Biochemist: The target is UPF0102 protein EYP82_06260, from Aquificota: MNKRKIGIQKENLAVNYLKNKGYKIIKQNFYTKYGEIDIIAKNKDTLVFIEVRSKSYNKFGTPEETINKTKQRKIINTAKIFLKNYNLDFEEIRFDVIAIFEENINHIENAFHLE

The starting nanobody, numbered sequentially along its chain: QVQLVESGGGLVQAGGSLRLSCAASGSISSLDSMGWYRQAPGKQRELVAVISSGGSTKYADSVEGRSTISSDNAKNTVYLQLSSLKPEDTAVYYCNAYKVGRGRPRVNTYYWGQGTQVTVSS

Folding the sequences together gives this model.
């Protein structure tokens, strides 16, 4: 199975999980010249920007090596562009990570914050 | 959904003490553990202390003997008592909660608070 097909399978698993938890999917694979966001979803009044990772992120049994600061900044800047271009009704924003290893999902809510 | 709100941070002199509080709300009846992590500028976030729903505790070596984690289940609040504070304890302290999943796919969920600043001056 090629890497692109595996990445699509992981993203679909994340989307299905989010839908089952009551999230409404707004956008997938939102690209700008500054970066990309894998999933943008809404959970009640919270707009959630989600990075999906296909590697075990939690190899040592701790709940988080967060994504590196360079990647965080790219996601944040891309989210700002999304917010400028889309007029959605929300009260909060949140940045999450969904790490998938085999078929296990680690969902990290509030993985990082706006500066 | 679980919301975590930290409080109790601030400025303290070396050798002093602080008590941090983390109030949890939302779907909290199934949480498996709560705990505290900290992140100093330019460093990775590290474990400070964790308490399980069964009451078992674990501490990082750097704070063992100087910290106590406890819970008040009636208030859904976890406390971290820090004593004999050192300048190297200066960091943003984050509350964390963890829920182990049991379905297929198995989903483990981690919740983070916004953090509270602790500053230890010499």
């Amino acid at each position: 199975m090629n890497k692109r097909k595996i990445g699509i399978q992981k993203e679909n698993l994340a989307v299905n999980y989010l839908k089952n938890k009551g999230y409404k999917i707004i956008k997938q694979n939102f690209y700008t010249k500054y970066g990309e966001i894998d999933i943008i979803a809404k959970n009640k009044d919270t707009l959630v920007f989600i990075e999906v990772r296909s590697k075990s992120y939690n190899k040592f049994g701790t709940p988080e090596e967060t994504i590196n600061k360079t990647k965080q900044r790219k996601i944040i800047n891309t989210a700002k562009i999304f917010l400028k271009n889309y007029n959605l009704d929300f009260e909060e924003i949140r940045f999450d990570v969904i790490a998938i290893f085999e078929e296990n999902i680690n969902h990290i809510e509030n993985a990082f914050h706006l500066e | 959904q679980v919301q975590l709100v930290e409080s109790g941070g601030g400025l303290v002199q070396a050798g002093g003490s602080l008590r941090l509080s983390c109030a949890a709300s939302g779907s909290i009846s199934s949480l498996d553990s709560m705990g505290w992590y900290r992140q100093a500028p330019g460093k990775q976030r590290e474990l400070v202390a964790v308490i399980s729903s069964g009451g078992s505790t674990k501490y990082a070596d750097s704070v063992e003997g100087r910290s106590t984690i406890s819970s008040d289940n009636a208030k859904n609040t976890v406390y971290l008592q820090l004593s004999s504070l050192k300048p190297e304890d200066t960091a943003v302290y984050y509350c964390n909660a963890y829920k182990v999943g049991r379905g297929r796919p198995r989903v483990n969920t981690y919740y983070w608070g916004q953090g509270t600043q602790v500053t230890v001056s010499s």

Structural biologist: Every structure and binding effect here comes from computation, with nothing measured.

Biochemist: What do V100E and T109I do in the binder's CDR3?

Structural biologist: Together they are expected to hurt, so the start remains the baseline. Binder V100 has no lasting target contact, while T109 rests against target H107. The variant cannot be placed reliably, and either change could be responsible.

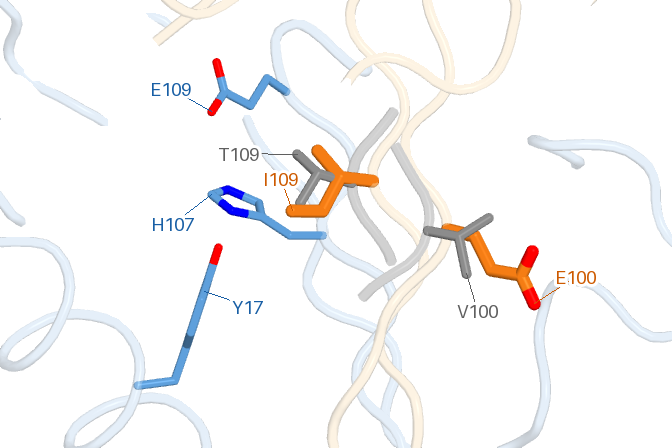
T109I and V100E, overlaid on the earlier pose near target Y17, H107 and E109, with old side chains gray, new ones orange and target residues blue. The close-ups each come from a single predicted structure, whose polar contacts are dashed; a bond that most other predictions lack is treated as absent in the text.

Biochemist: And R104S, also in CDR3?

Structural biologist: It is computed to be strongly favorable and becomes the baseline. Neither arginine nor serine holds a steady contact here, but elsewhere binder Y37 gains a hydrogen bond to the backbone of target F60, Y98 meets target K59, and T109 reaches target E109. Removing a long, charged side chain may let the loop settle differently, an indirect effect.

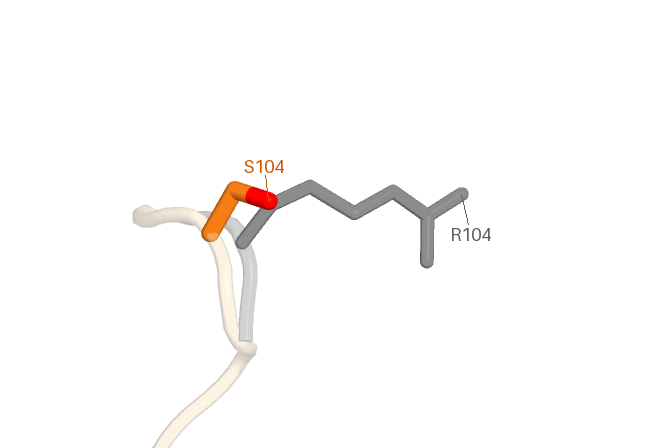
R104S, with no target residue near enough to draw.

Biochemist: What about K99Y in the same loop?

Structural biologist: That is expected to hurt badly, leaving no reliable pose. Binder K99 has no persistent contact to lose, so the contacts don't explain it.

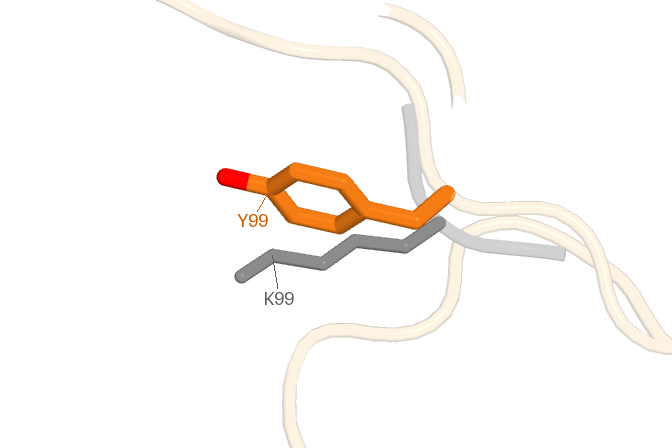
K99Y, with no target residue within drawing range.

Biochemist: How do V107Y and Y110S fare in CDR3?

Structural biologist: The pair is computed to be very unfavorable, with no dependable placement. Binder V107 lies against target Y17 and I105, where tyrosine may be too bulky. Binder Y110 touches target Y57, K59, N106 and I108, and hydrogen bonds to N106 and the backbone of H107 and E109. Serine could keep the backbone bonds but hardly cover that surface.

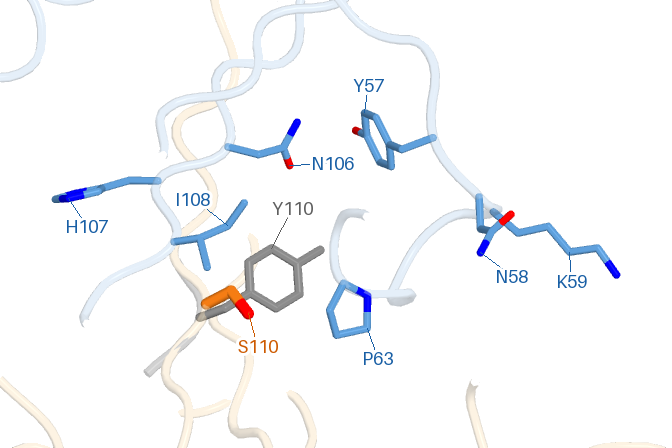
Y110S among target Y57, K59, N106, H107 and I108.

Biochemist: Suppose that tyrosine changes through Y110K, along with N108D?

Structural biologist: This design is also expected to hurt greatly, and its pose is uncertain. Binder N108 pairs its backbone with target I105 and H107, like a neighboring strand in a sheet, and hydrogen bonds to target N106. Aspartate removes the side-chain donor, while lysine replaces a broad ring with positive charge near target K59. Either could be costly.

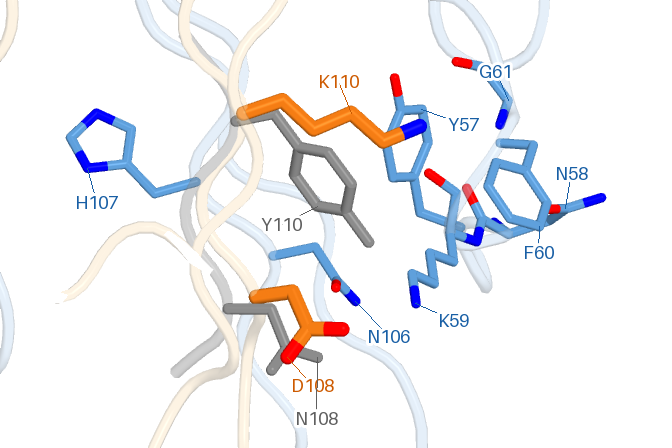
Y110K and N108D, overlaid on the earlier pose by target Y57, K59, N106 and H107.

Biochemist: What happens with V100E and V107I?

Structural biologist: They are expected to help, and both join the baseline. Binder I107 keeps valine's contacts with target Y17 and I105, and its extra carbon may fill the space between helix and strand better. Binder R106 gains a backbone hydrogen bond with target E103. E100 makes no steady contact, though the credit cannot be divided. Its acceptance here points toward T109I as the earlier problem.

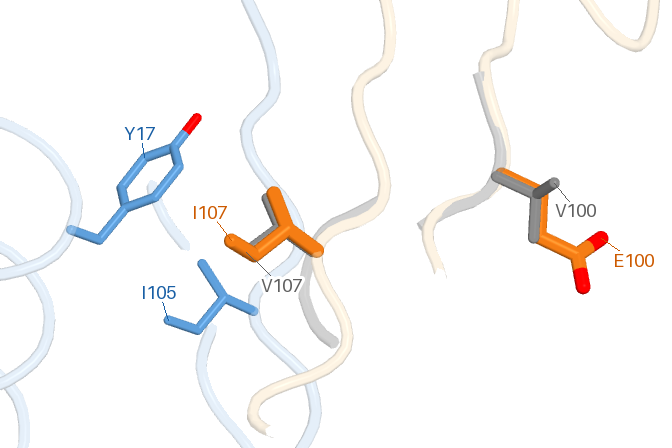
V107I and V100E, with target Y17 and I105.

Biochemist: How about P105V, R106K and Y111F, all in CDR3?

Structural biologist: The computed effect is heavily unfavorable, with no trustworthy pose. In the baseline, binder P105 sits on target I105, R106 bonds backbone to backbone with target E103 and I105, and Y111 leans on target E109. The lysine and phenylalanine are conservative, so losing proline's rigidity is a plausible cause, but it isn't isolated.

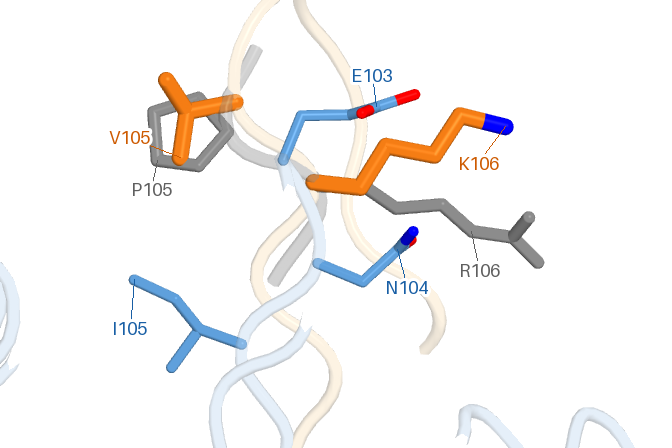
R106K and P105V beside target E103, N104 and I105.

Biochemist: And Y111F with Y98Q and R106S, again in CDR3?

Structural biologist: These are expected to hurt considerably. Binder F111 still touches target E109, and S106 trades its bond with target E103 for bonds to N104. But Q98 loses tyrosine's contact with target K59. In the binder's framework, Y37 and R45 leave target T62, and R45 loses its salt bridge to target E64. The new contacts apparently don't compensate.

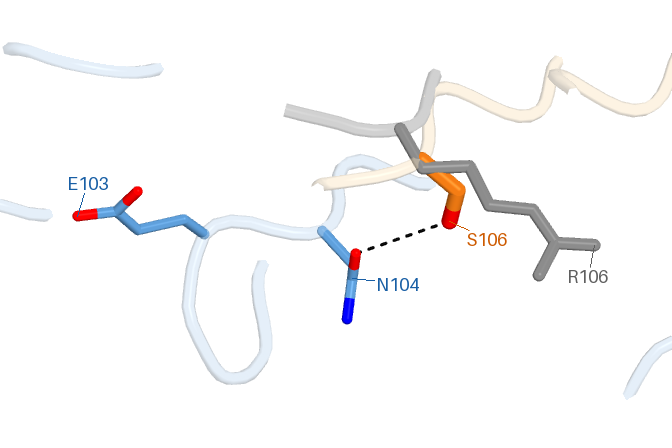
R106S with target E103 and N104.

Biochemist: What does Y98K do alone?

Structural biologist: It is computed to be sharply unfavorable. Binder K98 leaves target K59, Y37 loses its bond to target F60, and R45 loses target T62 and E64, although P105 and R106 gain contacts with target E103 and N104. An aromatic ring can lie along a lysine's hydrocarbon stem, and that support may steady the nearby framework contacts.

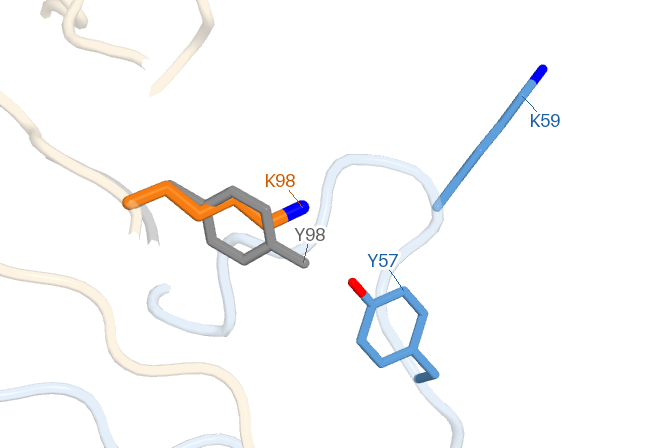
Y98K near target Y57 and K59.

Biochemist: What comes of V50E in CDR2, with I107L and T109Q?

Structural biologist: A large unfavorable effect is computed, and the binder has no convincing placement. Binder V50 touches target F60, a nonpolar ring poorly suited to glutamate. Leucine changes the shape presented to target Y17 and I105, and glutamine lengthens the side chain by target H107 and E109. Their effects can't be separated.

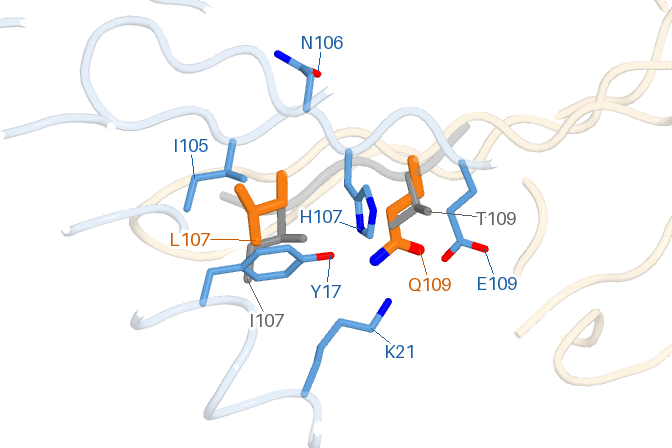
I107L and T109Q, overlaid on the earlier pose near target Y17, I105, H107 and E109.

Biochemist: And Y98L by itself?

Structural biologist: Leucine is expected to hurt, though less than lysine. It too loses target K59, so hydrophobicity alone seems insufficient. Binder P105 slips off target I105, R106 and Y110 lose hydrogen bonds to target E103 and N106 respectively, and binder K99 comes near the like charge of target K21.

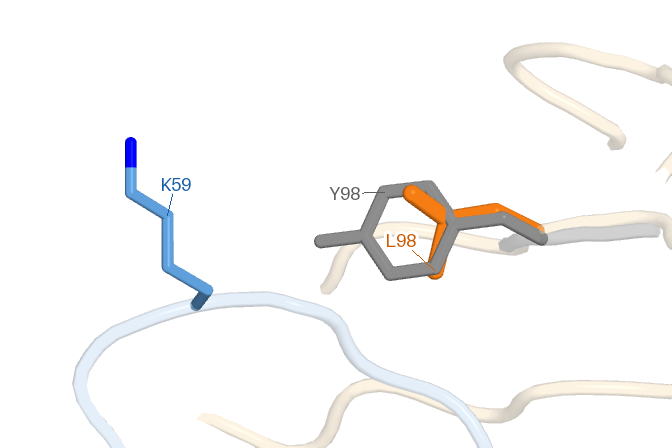
Y98L beside target K59.

Biochemist: What about L31F and S33Y in CDR1, together with K99Y?

Structural biologist: This combination is computed to be favorable, and all of it enters the baseline. Binder S33 only grazes target K59, whereas Y33 lies against both K59 and F60, plausibly giving that loop more surface to rest on. F31 and Y99 have no steady contacts, and Y110 loses its bond to target N106. Y33 is the likeliest contributor, without proof. Since K99Y alone was expected to hurt, its effect appears to depend on context.

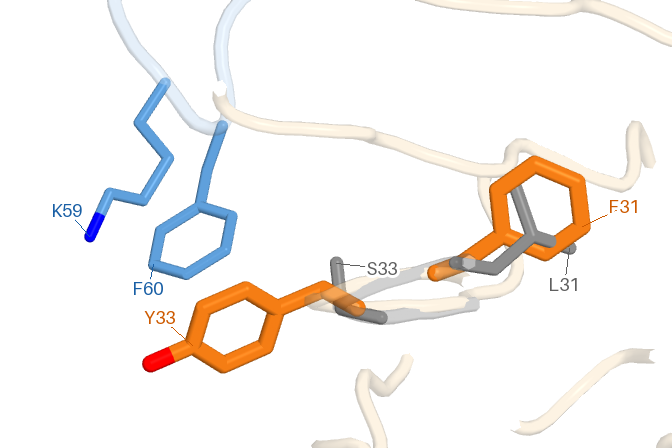
S33Y and L31F, with target K59 and F60.

Biochemist: How does the design with Y33R, E100L and Y111F come out?

Structural biologist: It is expected to hurt a great deal, and no pose is reliable. Arginine replaces the ring against target K59 and F60 with positive charge, while leucine removes the negative charge of binder E100, which just brushes K59. Both could make that lysine less welcome. Binder 111, by target E109, also loses its hydroxyl.

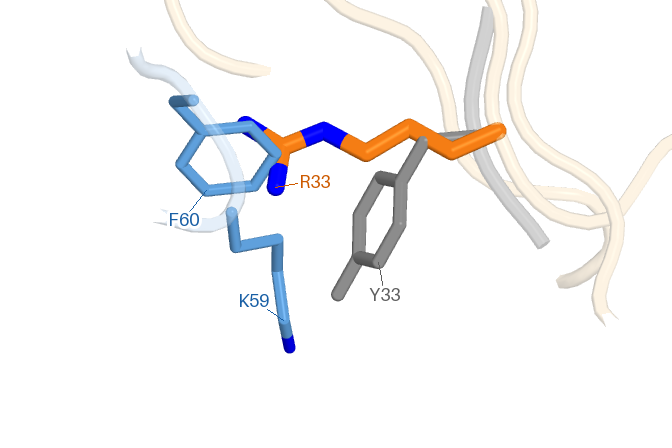
Y33R, overlaid on the earlier pose at target K59 and F60.

Biochemist: And S104H with N108P?

Structural biologist: They are computed to be highly unfavorable, leaving the placement unresolved. Binder S104 now hydrogen bonds to target E103, which histidine may disturb. Proline at binder 108 is the stronger suspect, because it lacks the backbone NH used in strand pairing, here with target I105 and H107.

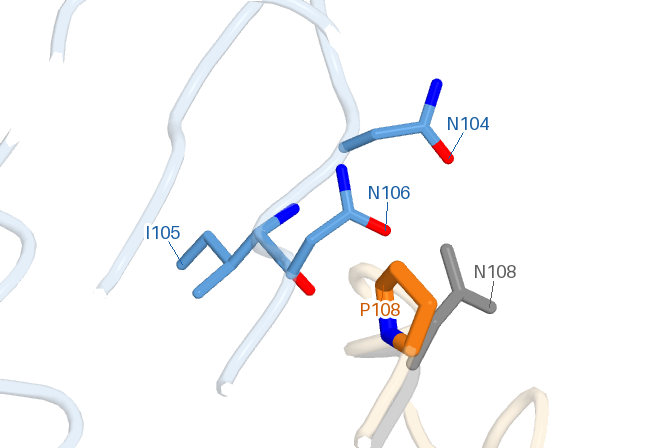
N108P, overlaid on the earlier pose along target N104, I105 and N106.

Biochemist: What do Y33D, V50P and R106T do across the CDRs?

Structural biologist: They are expected to hurt severely, and the binder adopts a different pose. Binder D33 forms a salt bridge with target K21 instead of touching K59 and F60, and P50 loses F60. Binder T106 pairs with target E109 instead of E103 and I105. The new salt bridge apparently cannot replace the original arrangement.

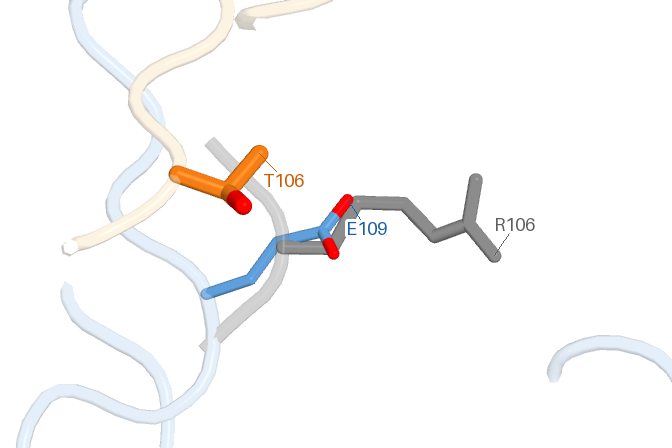
R106T at target E109, with the old binder overlaid on the new pose.

Biochemist: And the single change T109V?

Structural biologist: That is computed to be markedly unfavorable, with no secure pose. Binder T109 only skims target Y17, H107 and E109, and valine has almost the same shape. The hydroxyl may matter, since isoleucine also lacks it and glutamine places its polar group farther out, but no target hydrogen bond confirms this.

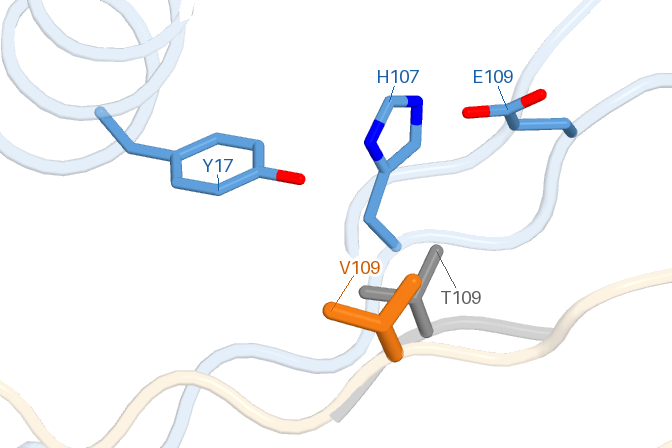
T109V near target Y17, H107 and E109.

Biochemist: What is the result of Y98G with P105L?

Structural biologist: The pair is expected to hurt substantially, and the pose shifts. Binder L105 keeps target I105 and adds N16, but G98 has no side chain to offer target K59. Binder S104 loses its bond to target E103, and framework Q114 leaves target H113. Losing both the ring and proline's constraint may loosen CDR3.

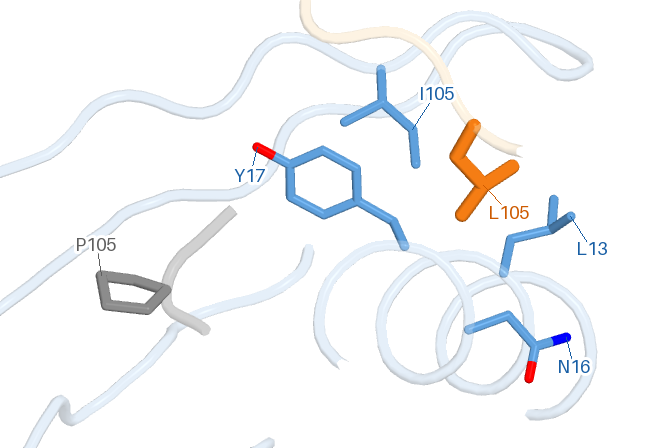
P105L near target L13, N16, Y17 and I105, with the old binder overlaid on the new pose.

Biochemist: And Y33N with Y98L?

Structural biologist: Their computed effect is strongly unfavorable. Neither new residue holds a steady contact, so target K59 loses both tyrosines and F60 loses one, which probably matters most. Binder Q1 gains a hydrogen bond to target R94, while Q114 stops packing against target H113.

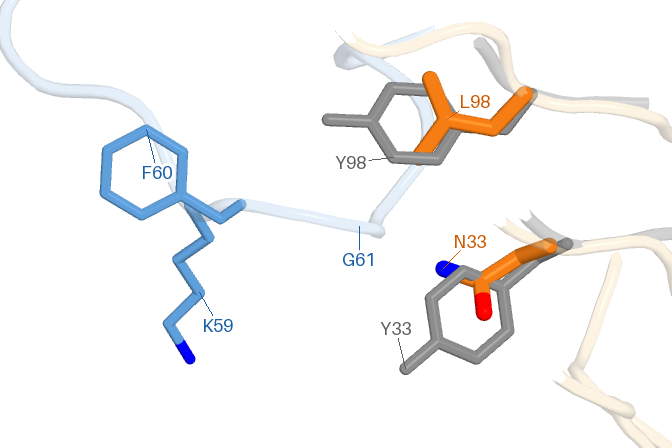
Y33N and Y98L by target K59, F60 and G61.

Biochemist: Which design is best overall?

Structural biologist: The one carrying L31F, S33Y, K99Y, V100E, R104S and V107I. It is predicted to bind far better than the start, with a confidently modelled interface: QVQLVESGGGLVQAGGSLRLSCAASGSISSFDYMGWYRQAPGKQRELVAVISSGGSTKYADSVEGRSTISSDNAKNTVYLQLSSLKPEDTAVYYCNAYYEGRGSPRINTYYWGQGTQVTVSS

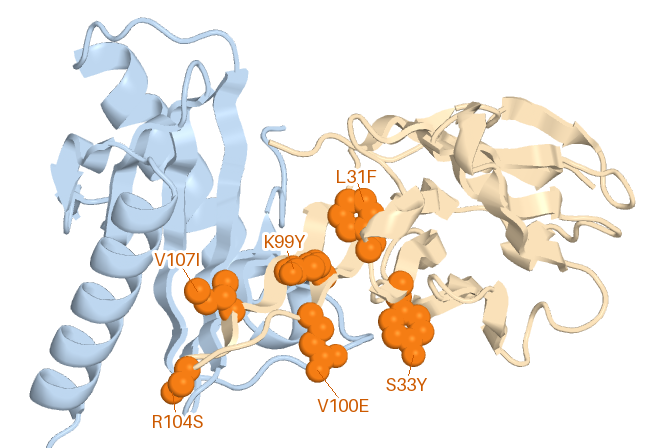
The final complex, with the target pale blue, the binder pale orange and side chains that differ from the start as orange spheres.

Biochemist: What does this target want from a binder?

Structural biologist: The predictions favor a CDR3 that pairs its backbone with the target from E103 to E109, through binder R106, N108 and Y110 and on into framework W112. Along it, they favor small, polar S104, rigid P105, compact hydrophobic I107 against target Y17, threonine at 109 and a broad ring at 110.

They also favor covering the target's K59 and F60 with binder Y33, Y98 and nonpolar V50. Framework Y37 and R45 extend that patch to target T62 and E64, while Q114 holds target H113.

They argue against arginine at binder 104, valine at 109 and losing the ring at 98, each seen as a single change. On the weaker evidence of combined changes, they also discourage proline within the paired strand, tyrosine at 107, and charge at 33, 50 or 110.